# Redesigning a minibinder for a VRR-NUC domain-containing protein

The target is a VRR-NUC domain-containing protein from a Limisphaerales bacterium, possibly just one domain of it.

Target: MPRFSQADYIAYLARRKASEHVQGKADDDEAGIHEAIISECRRLGLYYVHNRMDKPSTATVGAPDFIIALPHGKTLWIEAKSRQGKLRTEQAAAAVWLAKLGHNFRIVRSMAEAIRCINDAIETAETENGDEKHSGKQQGVL

Starting binder: QPPYYIPIEYGKEIIEAFEKKSKDKKLMKKLKKVFKKLKKDPNSKKLNKKVLQLMVDVIEEIQQ

This is the structural model for those sequences.
């Protein structure tokens, strides 16, 4: 079964688009940032909830755009904004509550930043898992 | 209905947590100043919005 999927193609386009726009100063729009997040999650095999594209039946007003399941039981919350976009009051309240409760919440303002953000969050989850394993005692296993 | 503000009793906790992580002393000083004003006028929607936005600015700064 080929590993090249529609999600991989979309991630490729997002990376190419970010590269092409560096010299031109074109800003990514929110829709493009959302597509990059979806593609990267699919490429990495991550479960996610996307509040913007789903049926909006129960979403709390101001909820972040994405909730991403990371390895080791960790979670990443992402709000996507254009470069000059500001959070509405409801979004700001959600961000502050997540931070207060110690959750990993990020604001991303470009396709490249979104991709980097997801990969960095995985690395952080791996590091935190390794640190937790070193809290145990030394023992002989023989 | 979802809360569009942070209760004042939690704001002190949040600011203390931000102080441990933030490297931007001017931003933290401004947040504390506006939060003190909000404590004196807790029903001010304008001050509440300003505190929330400053807190988001700190969150984004810490992420760097």
């Amino acid at each position: 079964m080929p590993r090249f999927s529609q999600a991989d193609y979309i991630a490729y386009l997002a990376r190419r688009k970010a590269s092409e726009h560096v010299q031109g100063k074109a800003d990514d729009d929110e829709a493009g940032i959302h597509e990059a997040i979806i593609s990267e999650c699919r490429r990495l095999g991550l479960y996610y909830v996307h509040n913007r594209m789903d049926k909006p039946s129960t979403a709390t007003v101001g909820a972040p755009d994405f909730i991403i399941a990371l390895p080791h039981g960790k979670t990443l919350w992402i709000e996507a904004k254009s470069r000059q976009g500001k959070l509405r009051t409801e979004q700001a309240a959600a961000a502050v509550w997540l931070a207060k409760l110690g959750h990993n919440f990020r604001i991303v303002r470009s396709m490249a930043e979104a991709i980097r953000c997801i990969n960095d969050a995985i690395e952080t989850a791996e590091t935190e898992n390794g640190d937790e394993k070193h809290s145990g005692k030394q023992q002989g296993v023989l | 209905q979802p809360p569009y503000y942070i209760p004042i009793e939690y704001g002190k906790e949040i600011i203390e947590a931000f102080e441990k992580k933030s490297k931007d002393k001017k931003l933290m000083k401004k947040l504390k100043k506006v939060f003190k004003k909000l404590k004196k006028d807790p029903n001010s929607k304008k001050l509440n919005k300003k505190v929330l936005q400053l807190m988001v600015d700190v969150i984004e700064e810490i992420q760097q």

Every structure and outcome here is a computed prediction, not a lab measurement.

## Lysine 49 to glutamate, glutamine 63 to leucine

Q: Binder Lys49 grazes target Thr89, while Gln63 hydrogen-bonds to the target backbone at Phe105 and Ile107 and touches Arg106. Do these replacements make the association less stable?

A: No, predicted stability is about the same. The binder sits differently, and neither new residue keeps a lasting contact. The starting binder remains the working design.

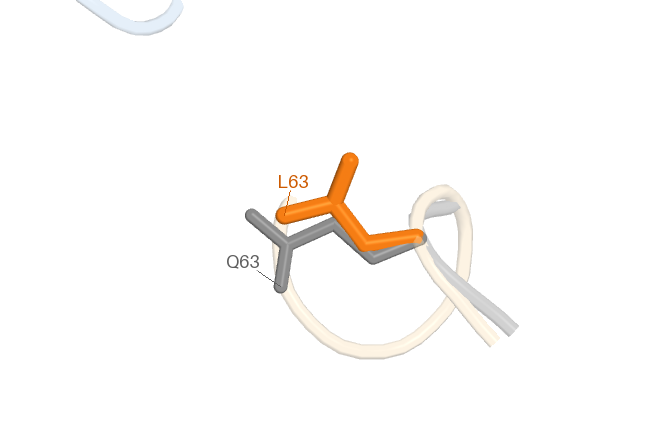
Glutamine 63 to leucine, old binder overlaid on the new pose, with old side chain gray, new orange, and no target residue (otherwise blue) near enough to draw. Here and below, any dashes link polar atoms that lie close in one sampled model; the text counts only contacts that most of the models share.

## Isoleucine 14 to valine, leucine 52 to tryptophan

Q: Ile14 touches target Val96 and Lys100, and Leu52 lies against target Ala92, Ala93 and Val96. Good or bad for binding?

A: Bad, by prediction. Both keep their partners and Trp52 adds target Thr89, but binder Pro7 loses target Trp97. The large ring may fit poorly against this helix.

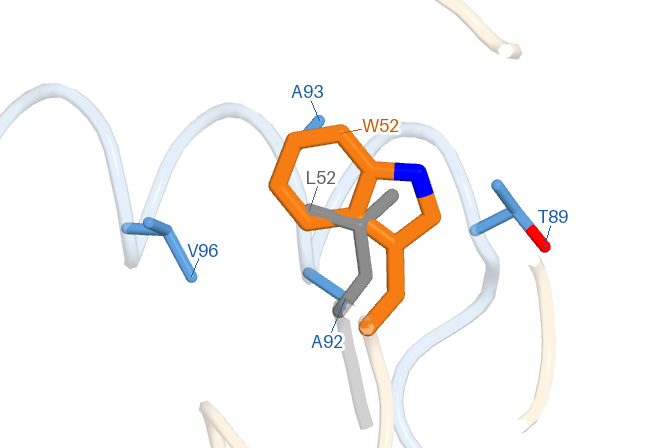
Leucine 52 to tryptophan, with target Thr89, Ala92, Ala93 and Val96.

## Leucine 52 to phenylalanine, isoleucine 59 to leucine

Q: Leu52 covers target Ala92, Ala93 and Val96, and Ile59 meets target Ala95, Val96, Ala99 and Phe105. Would you expect this mutant to loosen the hold?

A: Yes, the modelled hold loosens. Phe52 keeps its partners, but Leu59 loses Ala95 and Val96, and binder Gln63 loses its bond to target Ile107. Shape probably matters here as well as hydrophobicity.

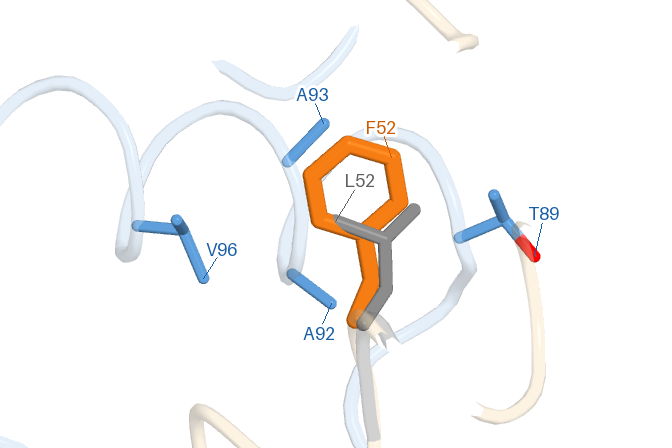
Leucine 52 to phenylalanine, with target Thr89, Ala92, Ala93 and Val96.

## Tyrosine 10 to methionine, lysine 49 to glutamate

Q: Tyr10 rests against target Trp97 and Lys100, and Lys49 brushes target Thr89. After these replacements, does binding go down?

A: No, predicted binding goes up, and this becomes the working design. Met10 keeps both partners and Glu49 settles against Thr89, though binder Leu52, Ile59 and Gln63 shed some contacts. Flexible methionine may fit better, but either replacement could be responsible.

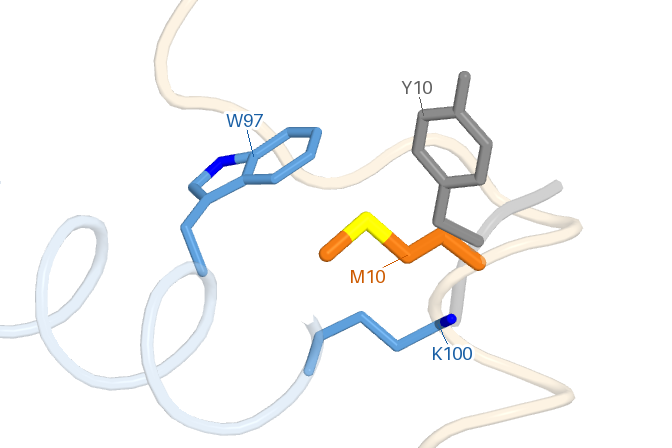
Tyrosine 10 to methionine, with target Trp97 and Lys100.

## Tyrosine 5 to glutamate, glutamate 60 to aspartate, isoleucine 62 to lysine

Q: Tyr5 skims target Trp97, Glu60 touches target Ile107 and forms a salt bridge with Arg109, and Ile62 has no regular partner. Gain, loss or no change?

A: A large predicted loss. Asp60 keeps both interactions, Glu5 and Lys62 have no lasting partners, and binder Pro7 leaves Trp97. These contacts hardly explain so large a drop.

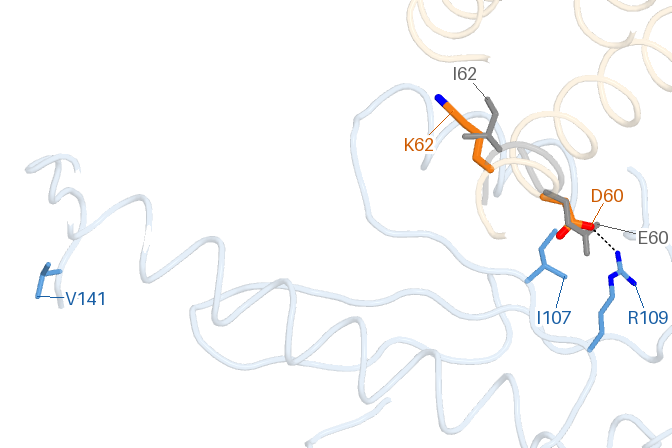
Glutamate 60 to aspartate and isoleucine 62 to lysine, with target Ile107, Arg109 and Val141.

## Phenylalanine 18 to leucine, methionine 55 to isoleucine

Q: Phe18 has no stable target contact, and Met55 touches target Val96. Verdict?

A: Neutral in the prediction, so the working design stays. Leu18 remains unengaged and Ile55 keeps Val96, although binder Glu13 and Ile59 lose some packing.

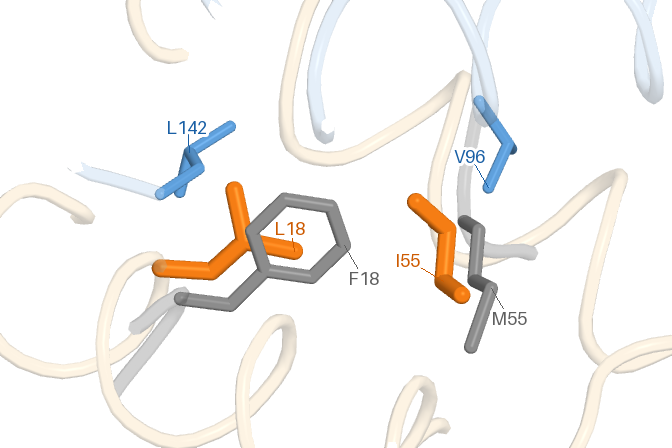
Methionine 55 to isoleucine and phenylalanine 18 to leucine, with target Val96 and Leu142.

## Glutamate 49 to lysine, glutamate 60 to glutamine

Q: Glu49 contacts target Thr89, and Glu60 contacts target Ile107 and pairs with Arg109. Do these replacements destabilize the association?

A: Yes, it is predicted to be less stable. Lys49 only grazes Thr89, and neutral Gln60 keeps Ile107 without the salt bridge. Losing either negative charge could contribute.

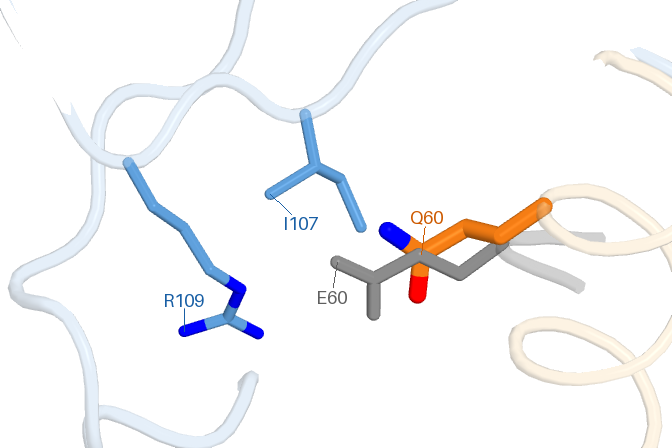
Glutamate 60 to glutamine, with target Ile107 and Arg109.

## Alanine 17 to aspartate, glutamate 60 to aspartate

Q: Ala17 has no regular partner, while Glu60 reaches target Ile107 and Arg109. Good or bad for binding?

A: Bad, in the model. Asp17 finds no partner, and Asp60 skims Ile107 without bridging to Arg109. Aspartate made that bridge earlier, so its shorter reach may be marginal. It is also a poor helix former at either site.

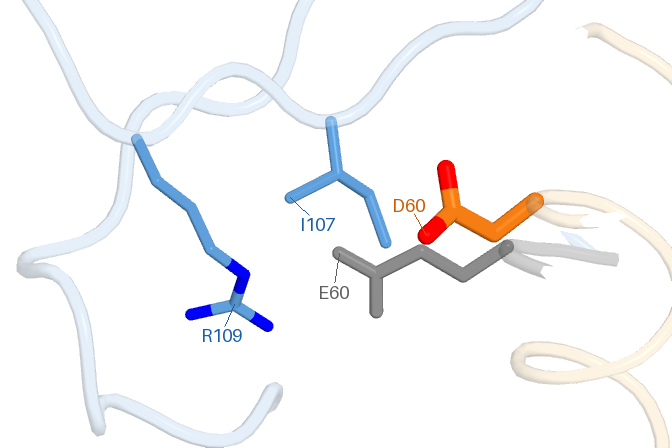
Glutamate 60 to aspartate, with target Ile107 and Arg109.

## Lysine 21 to threonine, isoleucine 59 to phenylalanine

Q: Lys21 makes no lasting contact, and Ile59 lies against target Val96 and Ala99. Would you expect a looser hold?

A: Yes, the predicted hold is far looser. Thr21 stays unengaged, Phe59 trades Val96 for target Phe105, and binder Gln63 loses its bond to the Phe105 backbone. The ring may crowd this spot.

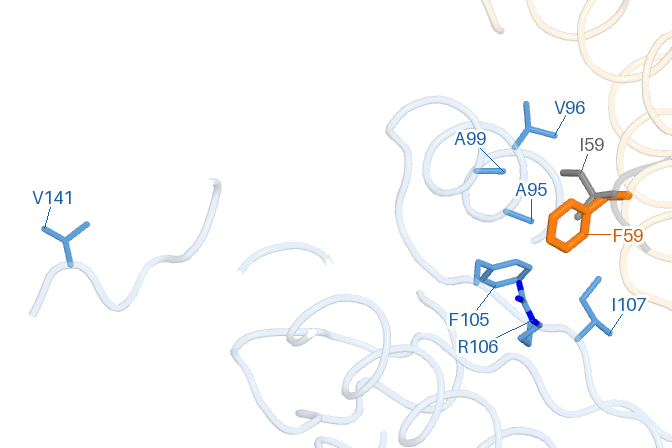
Isoleucine 59 to phenylalanine, with target residues including Val96, Ala99 and Phe105.

## Tyrosine 5 to glutamine, lysine 21 to arginine, lysine 29 to serine

Q: Tyr5 brushes target Trp97, and neither lysine has a regular partner. Does binding go down?

A: No, predicted binding rises, giving a new working design. Gln5 still brushes Trp97 and Ser29 has no partner. Arg21 touches target Val141 and hydrogen-bonds to the backbone there and at Gly140, while binder Gln63 gains a bond to target Arg106. Arginine's multiple hydrogen-bond donors may help, but its effect is not isolated.

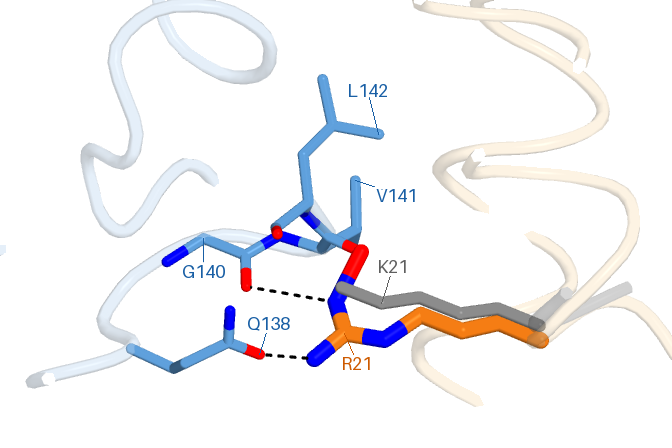
Lysine 21 to arginine, with target Gln138, Gly140, Val141 and Leu142.

## Glutamine 5 to methionine, arginine 21 to lysine

Q: Gln5 skims target Trp97, and Arg21 holds target Gly140 and Val141. Gain, loss or no change?

A: Essentially no predicted change, and the working design stays. Met5 still skims Trp97, while Lys21 and binder Phe18 and Ile62 all release the target's tail. That grip may therefore matter less than it appears to.

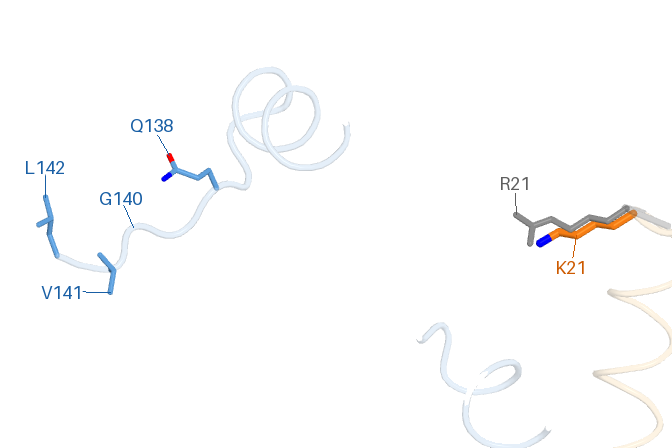
Arginine 21 to lysine, with target Gln138, Gly140, Val141 and Leu142.

## Glutamate 13 to leucine, glutamine 53 to arginine

Q: Glu13 forms a salt bridge with target Lys100, and Gln53 hydrogen-bonds to the backbone of target Leu87. Verdict?

A: Strongly detrimental, by prediction. Leu13 loses Lys100, and Arg53 only brushes Leu87 and Thr89. Losing these polar anchors together is the likely cause.

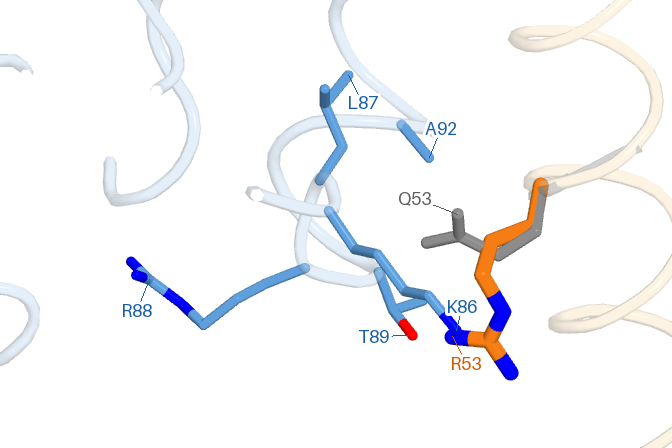
Glutamine 53 to arginine, with target residues including Leu87, Arg88 and Thr89.

## Valine 56 to asparagine, glutamate 60 to alanine

Q: Val56 nestles against target Leu87 and Ala92, and Glu60 engages target Ile107 and Arg109. Does the association become less stable?

A: Yes, much less stable in the prediction, and the binder cannot be placed reliably. Plausibly, polar asparagine suits the hydrophobic patch poorly, and alanine cannot form a salt bridge.

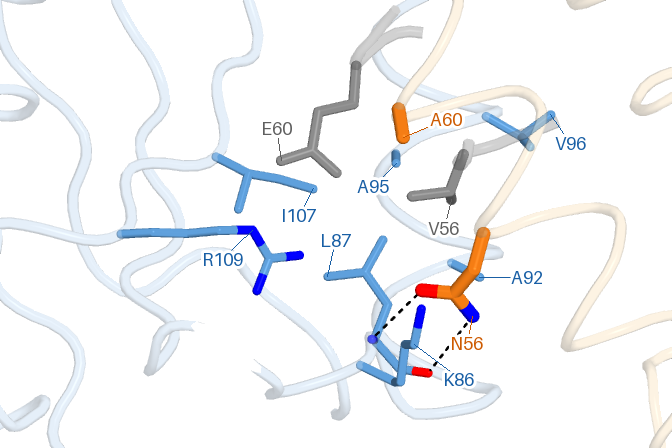
Valine 56 to asparagine and glutamate 60 to alanine, with target residues including Leu87, Ala92, Ile107 and Arg109.

## Glutamine 1 to methionine, valine 56 to phenylalanine, glutamate 60 to arginine

Q: Gln1 grazes target Val61, Val56 meets target Leu87 and Ala92, and Glu60 meets target Ile107 and Arg109. Good or bad for binding?

A: Very bad, as modelled. The binder adopts another pose, with Met1 skimming target Leu101 and Gly102, Phe56 on target Trp97 and Lys100, and Arg60 unpartnered. Extra bulk and repulsion from Arg109 may disfavor the original arrangement.

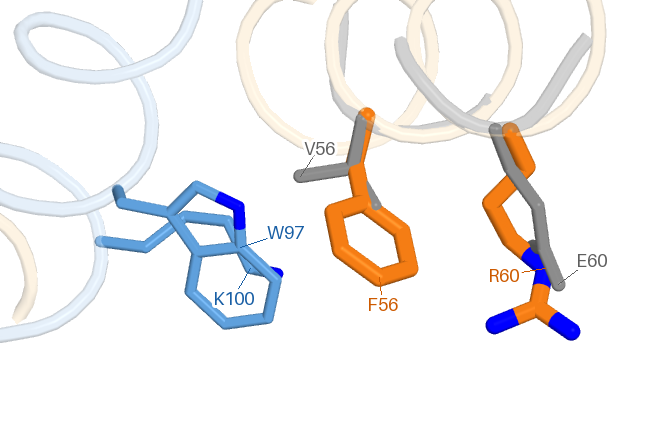
Valine 56 to phenylalanine and glutamate 60 to arginine, old binder overlaid on the new pose, with target Trp97 and Lys100.

## Proline 2 to asparagine, phenylalanine 18 to methionine

Q: Pro2 has no lasting contact in the working design, and Phe18 rests on target Leu142. Would you expect the hold to loosen?

A: No, the predicted hold tightens, and this becomes the working design. Asn2 has no partner, Met18 only grazes Leu142, and binder Arg21 and Gln63 lose bonds to target Gly140 and Arg106, respectively. The contacts do not explain the gain.

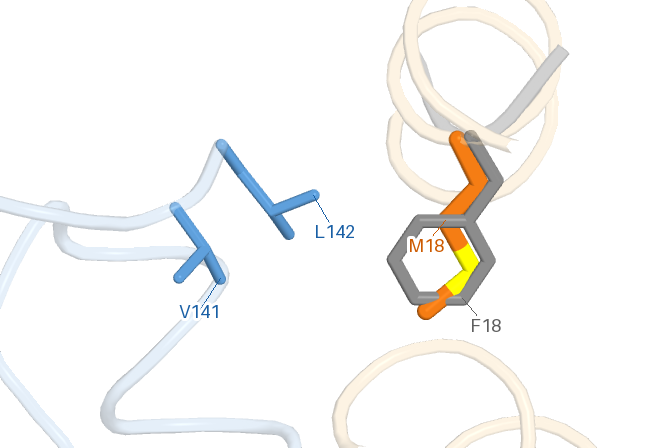
Phenylalanine 18 to methionine, with target Val141 and Leu142.

## Arginine 21 to tryptophan, valine 56 to tyrosine, glutamate 60 to tryptophan

Q: Arg21 holds target Val141, Val56 touches target Leu87 and Ala92, and Glu60 touches target Ile107 and pairs with Arg109. Does binding go down?

A: Yes, predicted binding falls sharply. The pose shifts, and Trp21 merely brushes target Asp8. Tyr56 widens its contacts and hydrogen-bonds to target Glu79, while Trp60 keeps its neighbors without the salt bridge. Binder Gln53 loses its bond to Leu87. The added contacts apparently cannot repay the lost polar ones.

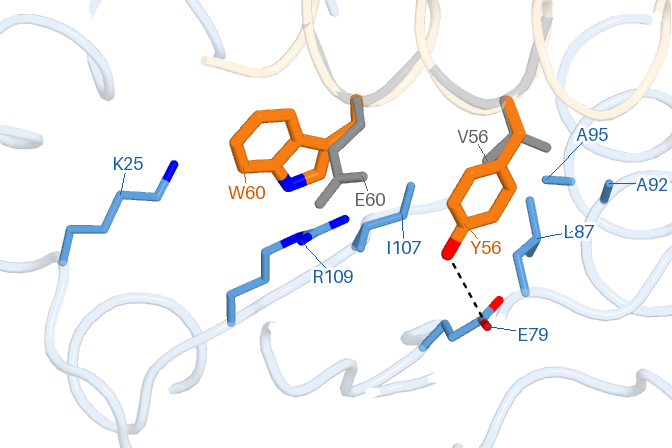
Valine 56 to tyrosine and glutamate 60 to tryptophan, old binder overlaid on the new pose, with target residues including Glu79, Leu87, Ile107 and Arg109.

## Arginine 21 to leucine, methionine 55 to isoleucine

Q: Arg21 bonds to the backbone of target Val141, and Met55 touches target Val96. Gain, loss or no change?

A: A predicted loss. Ile55 keeps Val96, but Leu21 disengages, and binder Ile6, Glu13 and Gln53 lose contacts. Earlier mutants tolerated both Ile55 and the loss of Arg21, so the cause is uncertain.

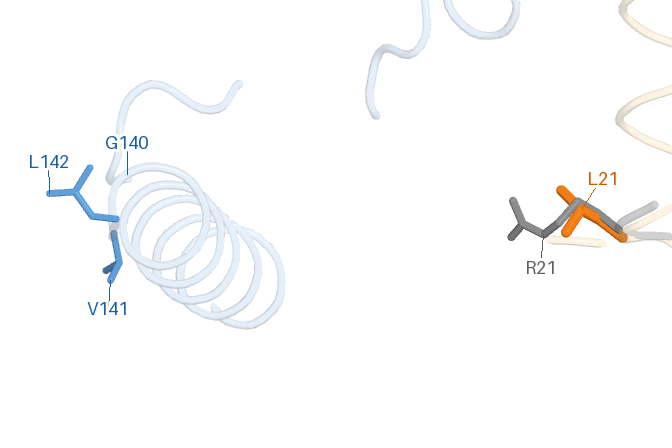
Arginine 21 to leucine, with target Gly140, Val141 and Leu142.

## Isoleucine 14 to valine, glutamate 60 to leucine

Q: Ile14 touches target Lys100, and Glu60 engages target Ile107 and Arg109. Verdict?

A: Detrimental, by prediction. Val14 keeps Lys100, and Leu60 keeps only Ile107. The missing salt bridge is a likely cause, though Val14 also appeared in an earlier losing mutant.

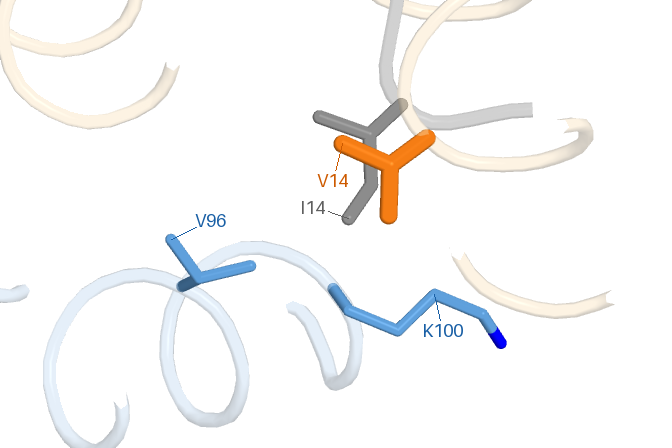
Isoleucine 14 to valine, with target Val96 and Lys100.

## Isoleucine 59 to glutamine, isoleucine 62 to tyrosine, glutamine 63 to methionine

Q: Ile59 contacts target Val96 and Ala99, and Ile62 contacts target Val141. Gln63 touches target Arg106 and bonds to the Phe105 and Ile107 backbone. Is the association destabilized?

A: Yes, predicted stability drops. Gln59 only skims target Ala95, Ala99 and Phe105, and Tyr62 disengages. Met63 touches Arg106 and bonds to it through the backbone, but loses glutamine's bonds. A polar residue facing the hydrophobic patch probably contributes.

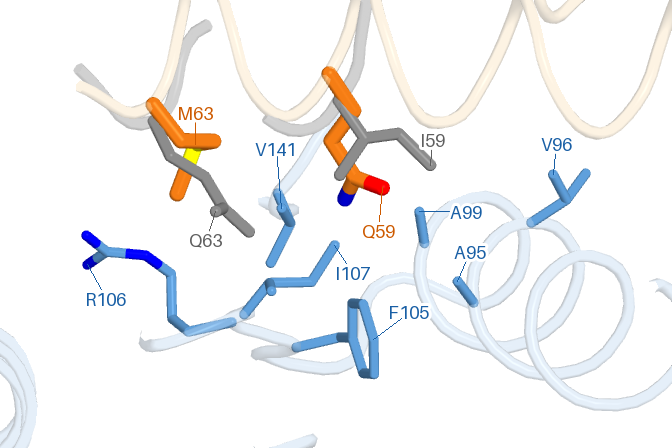
Isoleucine 59 to glutamine and glutamine 63 to methionine, with target residues including Val96, Ala99, Phe105, Arg106 and Ile107.

## What this target wants

The best design overall is the working design that gained Asn2 and Met18, and it also carries Gln5, Met10, Arg21, Ser29 and Glu49. It is predicted to bind far better than the start, with a confidently modelled interface.

Final binder: QNPYQIPIEMGKEIIEAMEKRSKDKKLMSKLKKVFKKLKKDPNSKKLNEKVLQLMVDVIEEIQQ

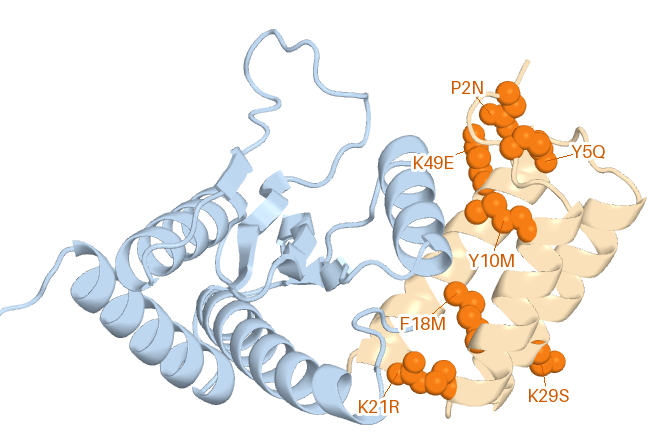
The final complex, target pale blue and binder pale orange, with side chains that differ from the start as orange spheres.

Replacements always came in groups, so lessons about single positions are inferences. The predictions favor aliphatic side chains at binder positions 52, 55, 56 and 59, against target Leu87 and the helix face from Ala92 to Ala99. Binder Ile6, Pro7, Met10 and Ile14 cover target Trp97 and Lys100, while Tyr4 and Glu49 meet target Thr89.

Around this core, the predictions favor glutamates at 13 and 60 to pair with target Lys100 and Arg109, and glutamine at 53 to bond with the target backbone. Gln63's backbone bonds and Arg21's grip on the target's tail look less essential.

The changes to avoid, on these predictions, are aromatic rings at 52, 56 or 59, polar residues at 56 or 59, and replacing Glu60: every mutant that alters it fares worse.